The target is a transglycosylase from Lactobacillaceae, or possibly one domain of it: MSKFKIKIATLLLLFGFSFGTLTDVTANLMPETTTTAQASSKVSKSQAKKIAEINKNLSKKQKAAKKWIAKRESGYNYSARNGRCYGRYQLLKSYLHGDYSPANQERVANNYVSGRYGTWTKAKRFWQSHHWY

The starting binder is an antibody Fv: VH: DVQLQESGPSLVKPSQTLSLTCSVTGDSSGFNAWSWIRKFPGNRLEYMGFVRFNGRTGYNPSLKSRISITRDTSKNQYYLDLNSVTTEDTATYYCANNGLEYWGQGTLVTVSA VL: DIVLTQSPATLSVTPGNSVSLSCRASQSIDDLLHWYQQKSHESPRLLIKYASERLSGIPSRFSGSGSGTDFTLSINSVETEDFGMYFCQQSKDSPWTFGGGTKLEIK

Predicted structure:
């Protein structure tokens, strides 16, 4: 089990994001009603095709759980920054190995979840009982 | 192998701010969020809120704007501030990791004139 | 807020007998229900997570069952160290809430 996913609290205001990405260090995280998915960074047609291929073997339930986590971590924003965490899934920057593209974020997130939880629905269940994954 | 300990005053006057510290020692490397919980006389437990290692927080709406949970990661300390207390805030206060697997000993805070 | 109703409020039992404690949620919480024990002058102790997953080090006489709205904590052959308060807690929705507790006491 990875012992550290988020270690450094650097406060970056991330505009237009929901519960999963803080625009305010004191923000109440209870409401999930902020639906600023429109504020997420745009994805090129090339990247969208790569993302579809990366996620093709995830079931509908796994894709839904992945999306559920993305909303809470970043509001779906591939450019979200929070200290040492970056992007849609708020992975440690080091896990991305210098490739911050949306497709790589999707791939690395799948690998992280597979290695730590086995499935995205298990990762969601962990998040629900811990407020992190 | 992780230990949590609450510290702070045991007596607070009404209208003042209750301030508590949770000190975490031992191997805390597997934990990225910390909670505050209180137990009222009569055995009612209330989840107050949490702070993540990155500073993000979530609070029980019943505490409205009175609550603030902060942290100092360099000291491995997590802080509870509860403003404008009344006698109804008399309780034993606990800190815990966010999975609520490890709890401090608890500290009784009495709010009395 | 999701209300958790525990029954009975007090359960008197002779050591060696088995008991069941009930927790009912005001709406479905899937399996996101967790059980705690609190003995006198101690902090709460997590026994069961996700309705049925016993934590390491918890005696096998403790077991949990249920999903949705109805949950049960069972203690087979109660031992003297088992007396105290038992609480359920849900993690489905914010704020997390606890049940009112069941006091397990010696008959």
């Amino acid at each position: 089990m990875s012992k550290f996913k988020i270690k450094i609290a650097t406060l970056l205001l991330l505009f237009g994001f929901s519960f999963g990405t803080l625009t305010d260090v004191t923000a109440n995280l209870m409401p999930e009603t902020t639906t600023t998915a429109q504020a997420s960074s745009k994805v090129s047609k090339s990247q969208a095709k790569k993302i579809a291929e990366i996620n093709k073997n995830l079931s509908k339930k796994q894709k839904a759980a992945k999306k559920w986590i993305a909303k809470r971590e970043s509001g779906y924003n591939y450019s979200a920054r929070n200290g040492r965490c970056y992007g849609r899934y708020q992975l440690l920057k080091s896990y991305l190995h210098g490739d911050y593209s949306p497709a790589n974020q999707e791939r690395v997130a799948n690998n992280y979840v597979s290695g730590r939880y086995g499935t995205w629905t298990k990762a969601k269940r962990f998040w629900q009982s811990h407020h992190w994954y | 192998d992780v230990q949590l300990q609450e510290s702070g005053p045991s007596l607070v006057k009404p209208s003042q701010t209750l301030s508590l510290t949770c000190s975490v020692t031992g191997d805390s490397s597997g934990f990225n969020a910390w909670s505050w919980i209180r137990k009222f006389p009569g055995n009612r437990l209330e989840y107050m809120g949490f702070v993540r290692f990155n500073g993000r927080t979530g609070y029980n709406p019943s505490l409205k704007s009175r609550i603030s949970i902060t942290r100092d990661t360099s000291k491995n300390q997590y802080y509870l501030d509860l403003n404008s207390v009344t006698t109804e805030d008399t309780a034993t206060y606990y800190c815990a990791n966010n999975g609520l697997e490890y709890w401090g000993q608890g500290t009784l805070v009495t709010v009395s004139a | 807020d999701i209300v958790l109703t525990q029954s009975p409020a007090t359960l008197s039992v002779t050591p060696g007998n088995s008991v069941s404690l009930s927790c009912r949620a005001s709406q479905s919480i899937d399996d996101l229900l967790h059980w705690y024990q609190q003995k006198s002058h101690e902090s709460p102790r997590l026994l069961i997570k996700y309705a049925s997953e016993r934590l390491s080090g918890i005696p096998s006489r403790f077991s949990g069952s249920g999903s949705g709205t109805d949950f049960t904590l069972s203690i087979n052959s109660v031992e003297t160290e088992d007396f105290g308060m038992y609480f359920c807690q849900q993690s489905k929705d914010s704020p997390w809430t606890f049940g009112g507790g069941t006091k397990l006491e010696i008959k």

Binder residues carry the prefix H: for the heavy chain or L: for the light chain and are numbered sequentially along each. Residues without a prefix belong to the target. Every structure and binding outcome here is computed, and none is measured.

The site centers on the target's C-terminal end, where a helix carrying R125, Q128, S129 and H130 runs into a loop with H131 and W132. The light chain meets the helix, with L:D31 and L:E53 forming salt bridges to R125. The heavy chain covers the loop and reaches E73 and N82 nearby. Each step mutates the parent, meaning the best design so far, and is compared with it.

What happens with R to K at position H:52 and G to L at position H:55? Predicted affinity stays about level, and the parent is retained. In CDR-H2, the lysine keeps the arginine's salt bridge to E73 and its hydrogen bond to the H131 backbone, while packing against H131 instead of W132. The leucine reaches F19, where glycine only grazed L22 and V25. Either positive side chain seems able to serve E73.

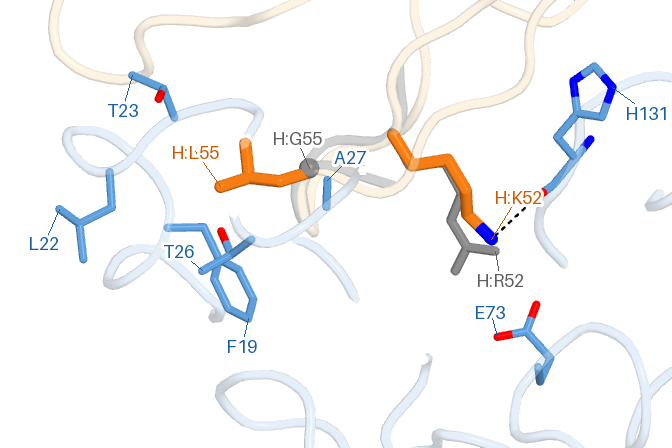
R to K at H:52 and G to L at H:55 near F19, E73 and H131, with old side chains gray, new ones orange and target residues blue. Only one of the repeated predictions is pictured each time, with dashes for its possible hydrogen bonds; the description keeps to bonds found in a majority of the models.

How about S to I at position L:91? The variant is expected to be a stronger binder and becomes the parent. The serine in CDR-L3 hardly reached Q128 and S129, whereas isoleucine packs against S129. The pose adjusts, and H:E101 gains a hydrogen bond to H130. A larger, nonpolar side chain plausibly fills spare room beside the helix.

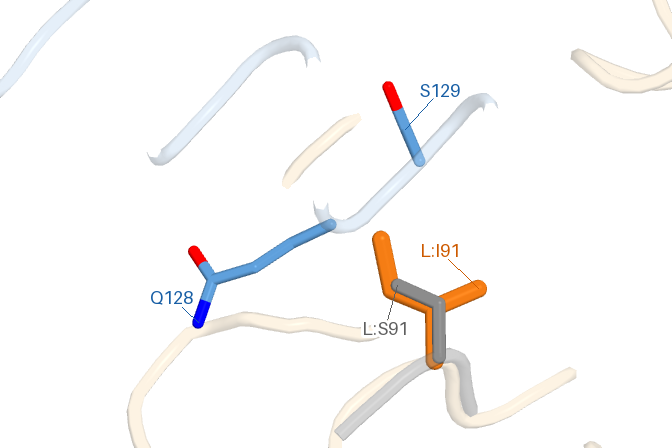
S to I at L:91, beside Q128 and S129.

What does L to F at position L:32 do? Predicted affinity falls sharply, so the mutation is dropped. This CDR-L1 leucine rests against Q128, but with phenylalanine the complex cannot be modelled reliably. The rigid ring may be too bulky for the space.

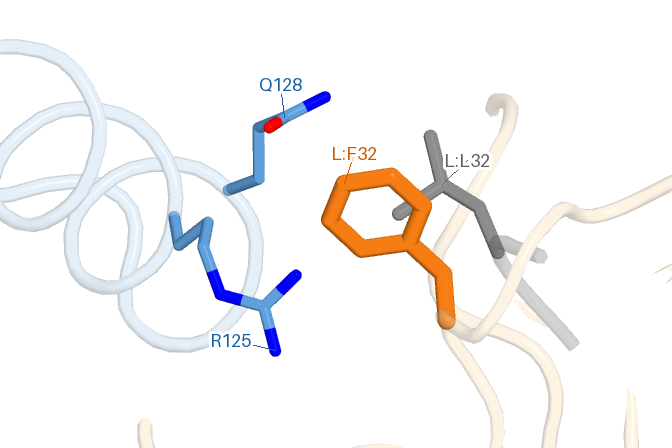
L to F at L:32, near R125 and Q128.

And I to N at position L:91? This one is expected to be a weaker binder, and isoleucine stays. Asparagine still packs against S129 and adds Q128, while H:A33 settles against W132. Touching more residues evidently isn't enough. A likely cost is covering a polar amide without giving it a hydrogen bond to the target.

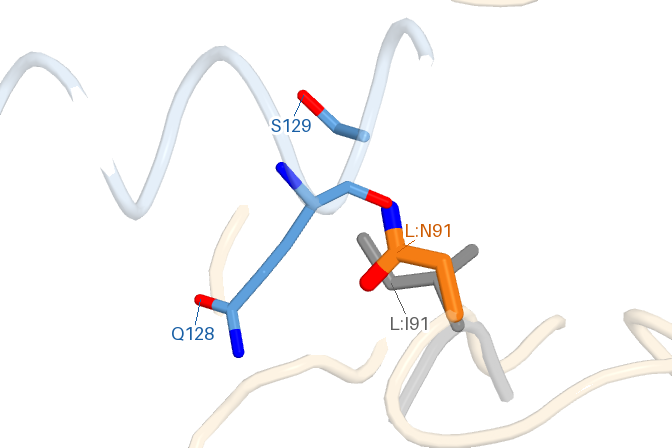
I to N at L:91, beside Q128 and S129.

What comes of A to F at position H:33 with Y to G at position L:50? Predicted affinity drops steeply, and neither is kept. The CDR-H1 alanine sat at the edge of H130 and W132. The CDR-L2 tyrosine packed against R125 and S129, hydrogen bonding to the backbone of the first and to the second. No trustworthy pose emerges, so crowding from the new ring, loss of the old one, or both could be responsible.

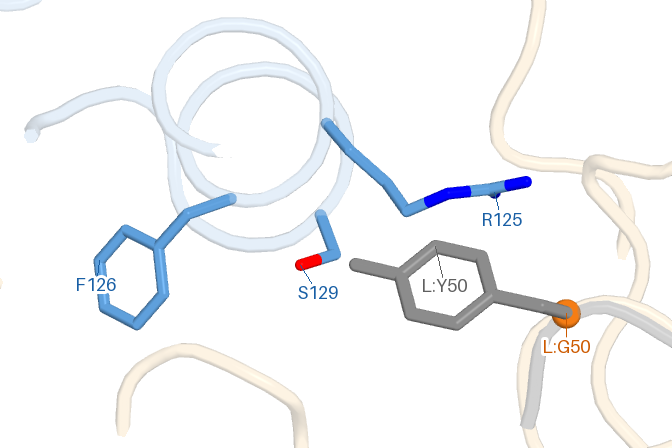
Y to G at L:50, near R125, F126 and S129.

How does G to L at position H:99 fare? Predicted affinity falls, and the glycine remains. Leucine packs against S129 and H130, which this CDR-H3 position previously just brushed, and H:Y47 gains contact with H131. However, the shifted pose loses the hydrogen bonds from H:N98 to H131 and from H:E101 to H130. The added bulk appears to push its neighbors off their partners.

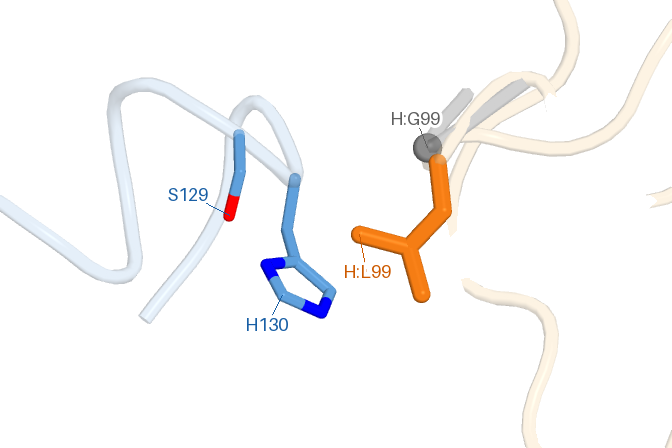
G to L at H:99, beside S129 and H130.

What about P to Y at position L:95? Predicted affinity is essentially unchanged, so the parent stands. The pose moves, but neither residue makes lasting contact with the target from this spot in CDR-L3.

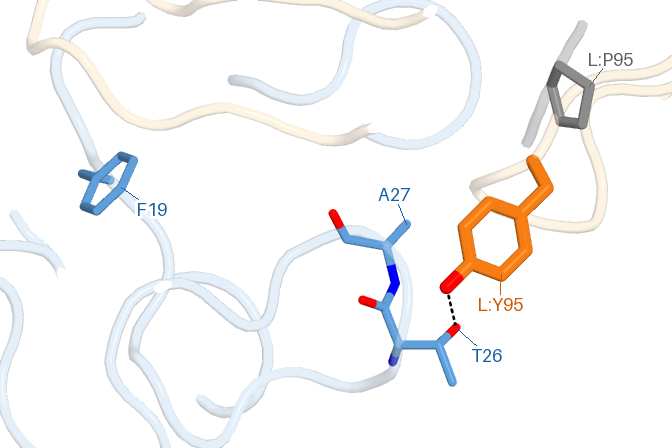
P to Y at L:95, with F19, T26 and A27.

What follows from N to D at position H:54 and S to E at position L:94? Predicted affinity rises, and both mutations carry forward. In CDR-H2, aspartate turns a glancing contact with N82 into a hydrogen bond. In CDR-L3, where serine had no steady partner, glutamate packs against V25 and H131 and hydrogen bonds to the histidine. L:I91 also picks up Q128. Carboxylates are good acceptors for amide and imidazole donors, so either mutation could contribute.

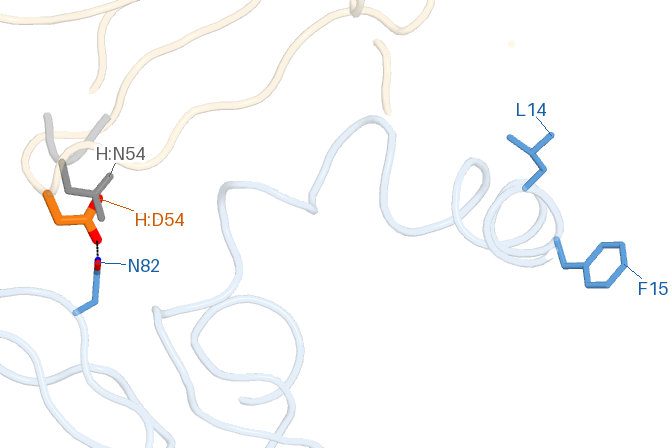
N to D at H:54, with N82, L14 and F15.

What is the effect of A to W at position H:33? The variant is expected to be a far weaker binder and is set aside. Alanine only skims H130 and W132, and tryptophan leaves no dependable pose. Both aromatic residues tried here have come with that result, this time with no accompanying mutation, which suggests there is little room.

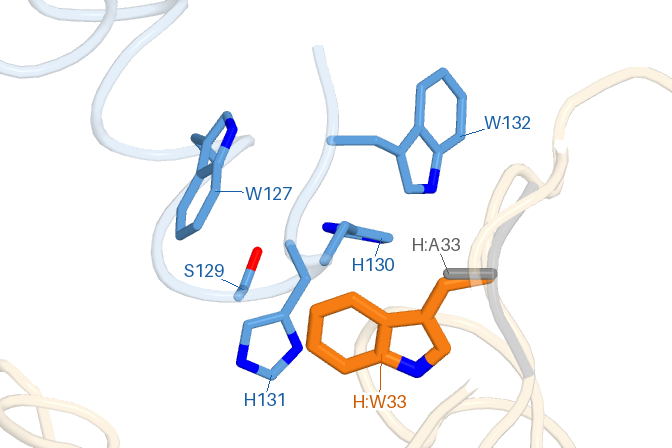
A to W at H:33, near H130, H131 and W132.

How do P to G at position L:95 and W to H at position L:96 play out? Predicted affinity falls a long way, and the parent is unchanged. Glycine loses the proline's faint contact with V25. Histidine packs against S129 and H131 as tryptophan did, and adds a hydrogen bond to the Q128 backbone. Elsewhere, L:H34 bonds to S129 and L:E53 pairs with R125, but L:Y50 loses its bond to S129 and L:E94 lets go of H131. A smaller ring or a floppier CDR-L3 might be the cause, though the contacts alone hardly explain so large a fall.

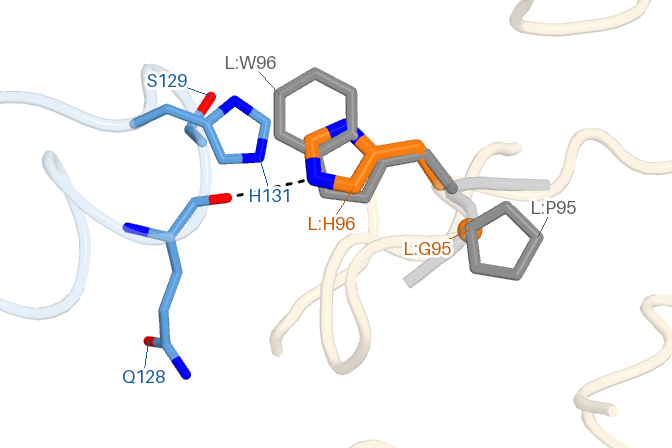
W to H at L:96 and P to G at L:95, near Q128, S129 and H131.

What happens with F to W at position H:50 and Y to M at position L:50? The pair is expected to bind about as well as the parent, which stays. Tryptophan in CDR-H2 gives up L29 but keeps the packing on H131 and adds a hydrogen bond to it. Methionine still lies against R125, without the tyrosine's hydrogen bonds. With other contacts rearranging too, gains and losses may cancel.

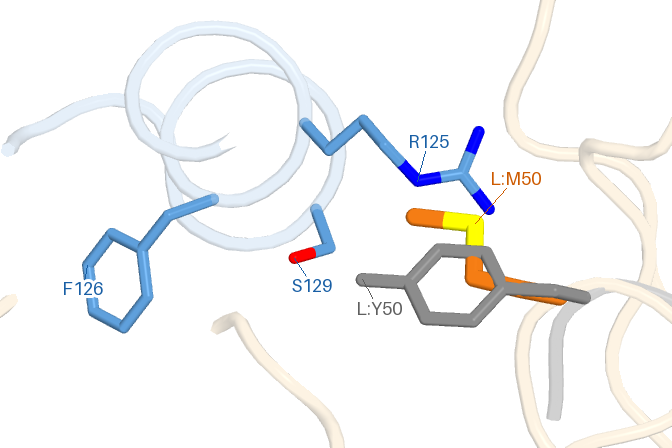
Y to M at L:50, near R125, F126 and S129.

And R to Y at position H:52 with R to S at position H:56? A much weaker binder is expected, and both arginines are retained. Each formed a salt bridge with E73. H:R52 also bonded to the H131 backbone, while H:R56 bonded to the backbones of L29 and E73 and packed against P31 and N82. Without them, no convincing pose is found. Since the earlier variant with lysine at H:52 held level, losing positive charge around E73 is a reasonable explanation.

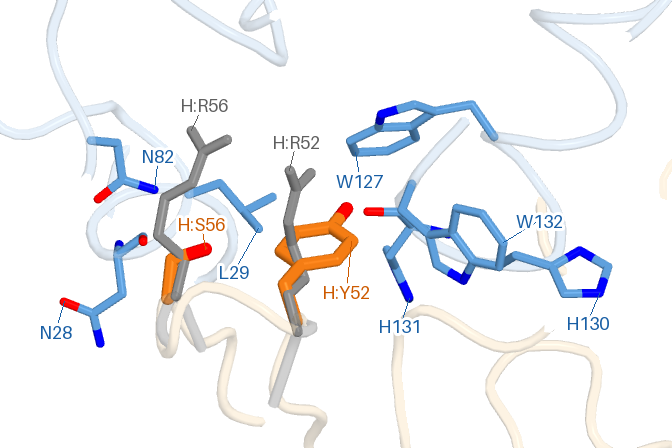
R to Y at H:52 and R to S at H:56, near L29, N82, H131 and W132.

What do F to R at position H:31 and D to E at position H:54 bring? Predicted affinity rises substantially, making this the new parent. In CDR-H1, arginine preserves the phenylalanine's packing against L92 and W132 and adds hydrogen bonds to Y112 and the Y133 backbone. Its long stem and polar tip seem suited to this mixed surface. Glutamate trades the aspartate's hydrogen bond for packing against N82 and C85. H:R52 gains packing on W132 and L:Y50 on S129, while L:I91 loses it on Q128 and L:E94 on H131. The two mutations' shares cannot be separated.

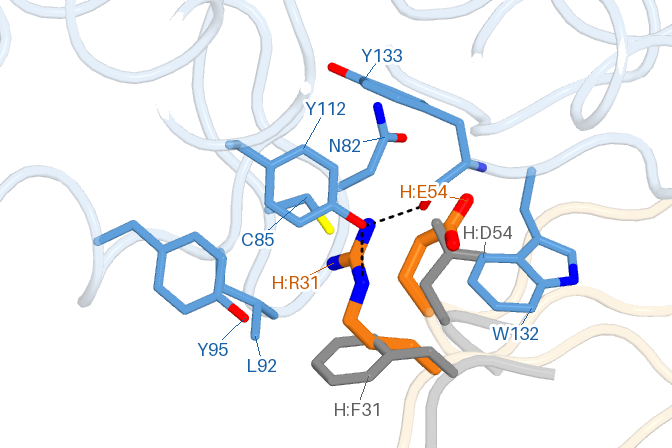
F to R at H:31 and D to E at H:54, among N82, C85, L92, Y112, W132 and Y133.

What about R to L at position H:31 with E to K at position H:101? Predicted affinity falls, and neither is adopted. Leucine holds on to L92 but loses W132 and both of the arginine's hydrogen bonds. Lysine in CDR-H3 has no steady contact to replace the glutamate's bond to H130. L:E94 regains packing on H131, apparently too little to offset losses at both positions.

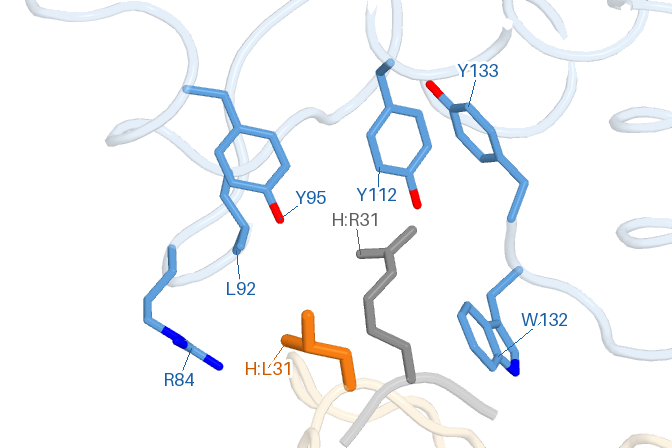
R to L at H:31, near L92, Y112, W132 and Y133.

The best design overall therefore has S to I at L:91, S to E at L:94, F to R at H:31 and N to E at H:54. Its interface is modelled with confidence, and it is expected to be a much stronger binder than the start.

Its sequence is: VH: DVQLQESGPSLVKPSQTLSLTCSVTGDSSGRNAWSWIRKFPGNRLEYMGFVRFEGRTGYNPSLKSRISITRDTSKNQYYLDLNSVTTEDTATYYCANNGLEYWGQGTLVTVSA VL: DIVLTQSPATLSVTPGNSVSLSCRASQSIDDLLHWYQQKSHESPRLLIKYASERLSGIPSRFSGSGSGTDFTLSINSVETEDFGMYFCQQIKDEPWTFGGGTKLEIK

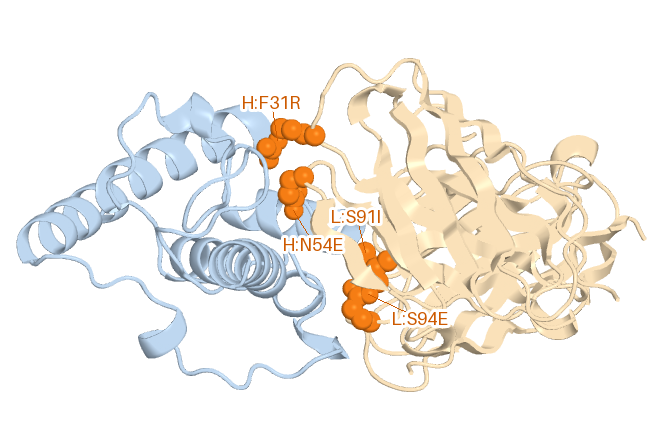
The final complex, with the target pale blue, the binder pale orange and side chains that differ from the start as orange spheres.

So what does this target want? Along the helix, the predictions favor nonpolar packing from L:I91 on S129 and L:L32 on Q128, with L:Y50 and the acidic L:D31 meeting R125. H130 and H131 are served by hydrogen bonds from H:N98, H:E101 and L:E94, and H131 by the aromatic rings of H:F50 and L:W96. E73 calls for positive charge from H:52 and H:56. The favored design also has a long hydrogen bond donor at H:31, reaching past W132 to Y112 and Y133, and glutamate at H:54 against N82 and C85, although these arrived together.

The predictions argue against large rings at H:33 and L:32, bulk at H:99, asparagine at L:91, removing both charges facing E73, and changing L:P95 and L:W96 together to smaller residues. New contacts tend to pay off when the surrounding hydrogen bonds survive.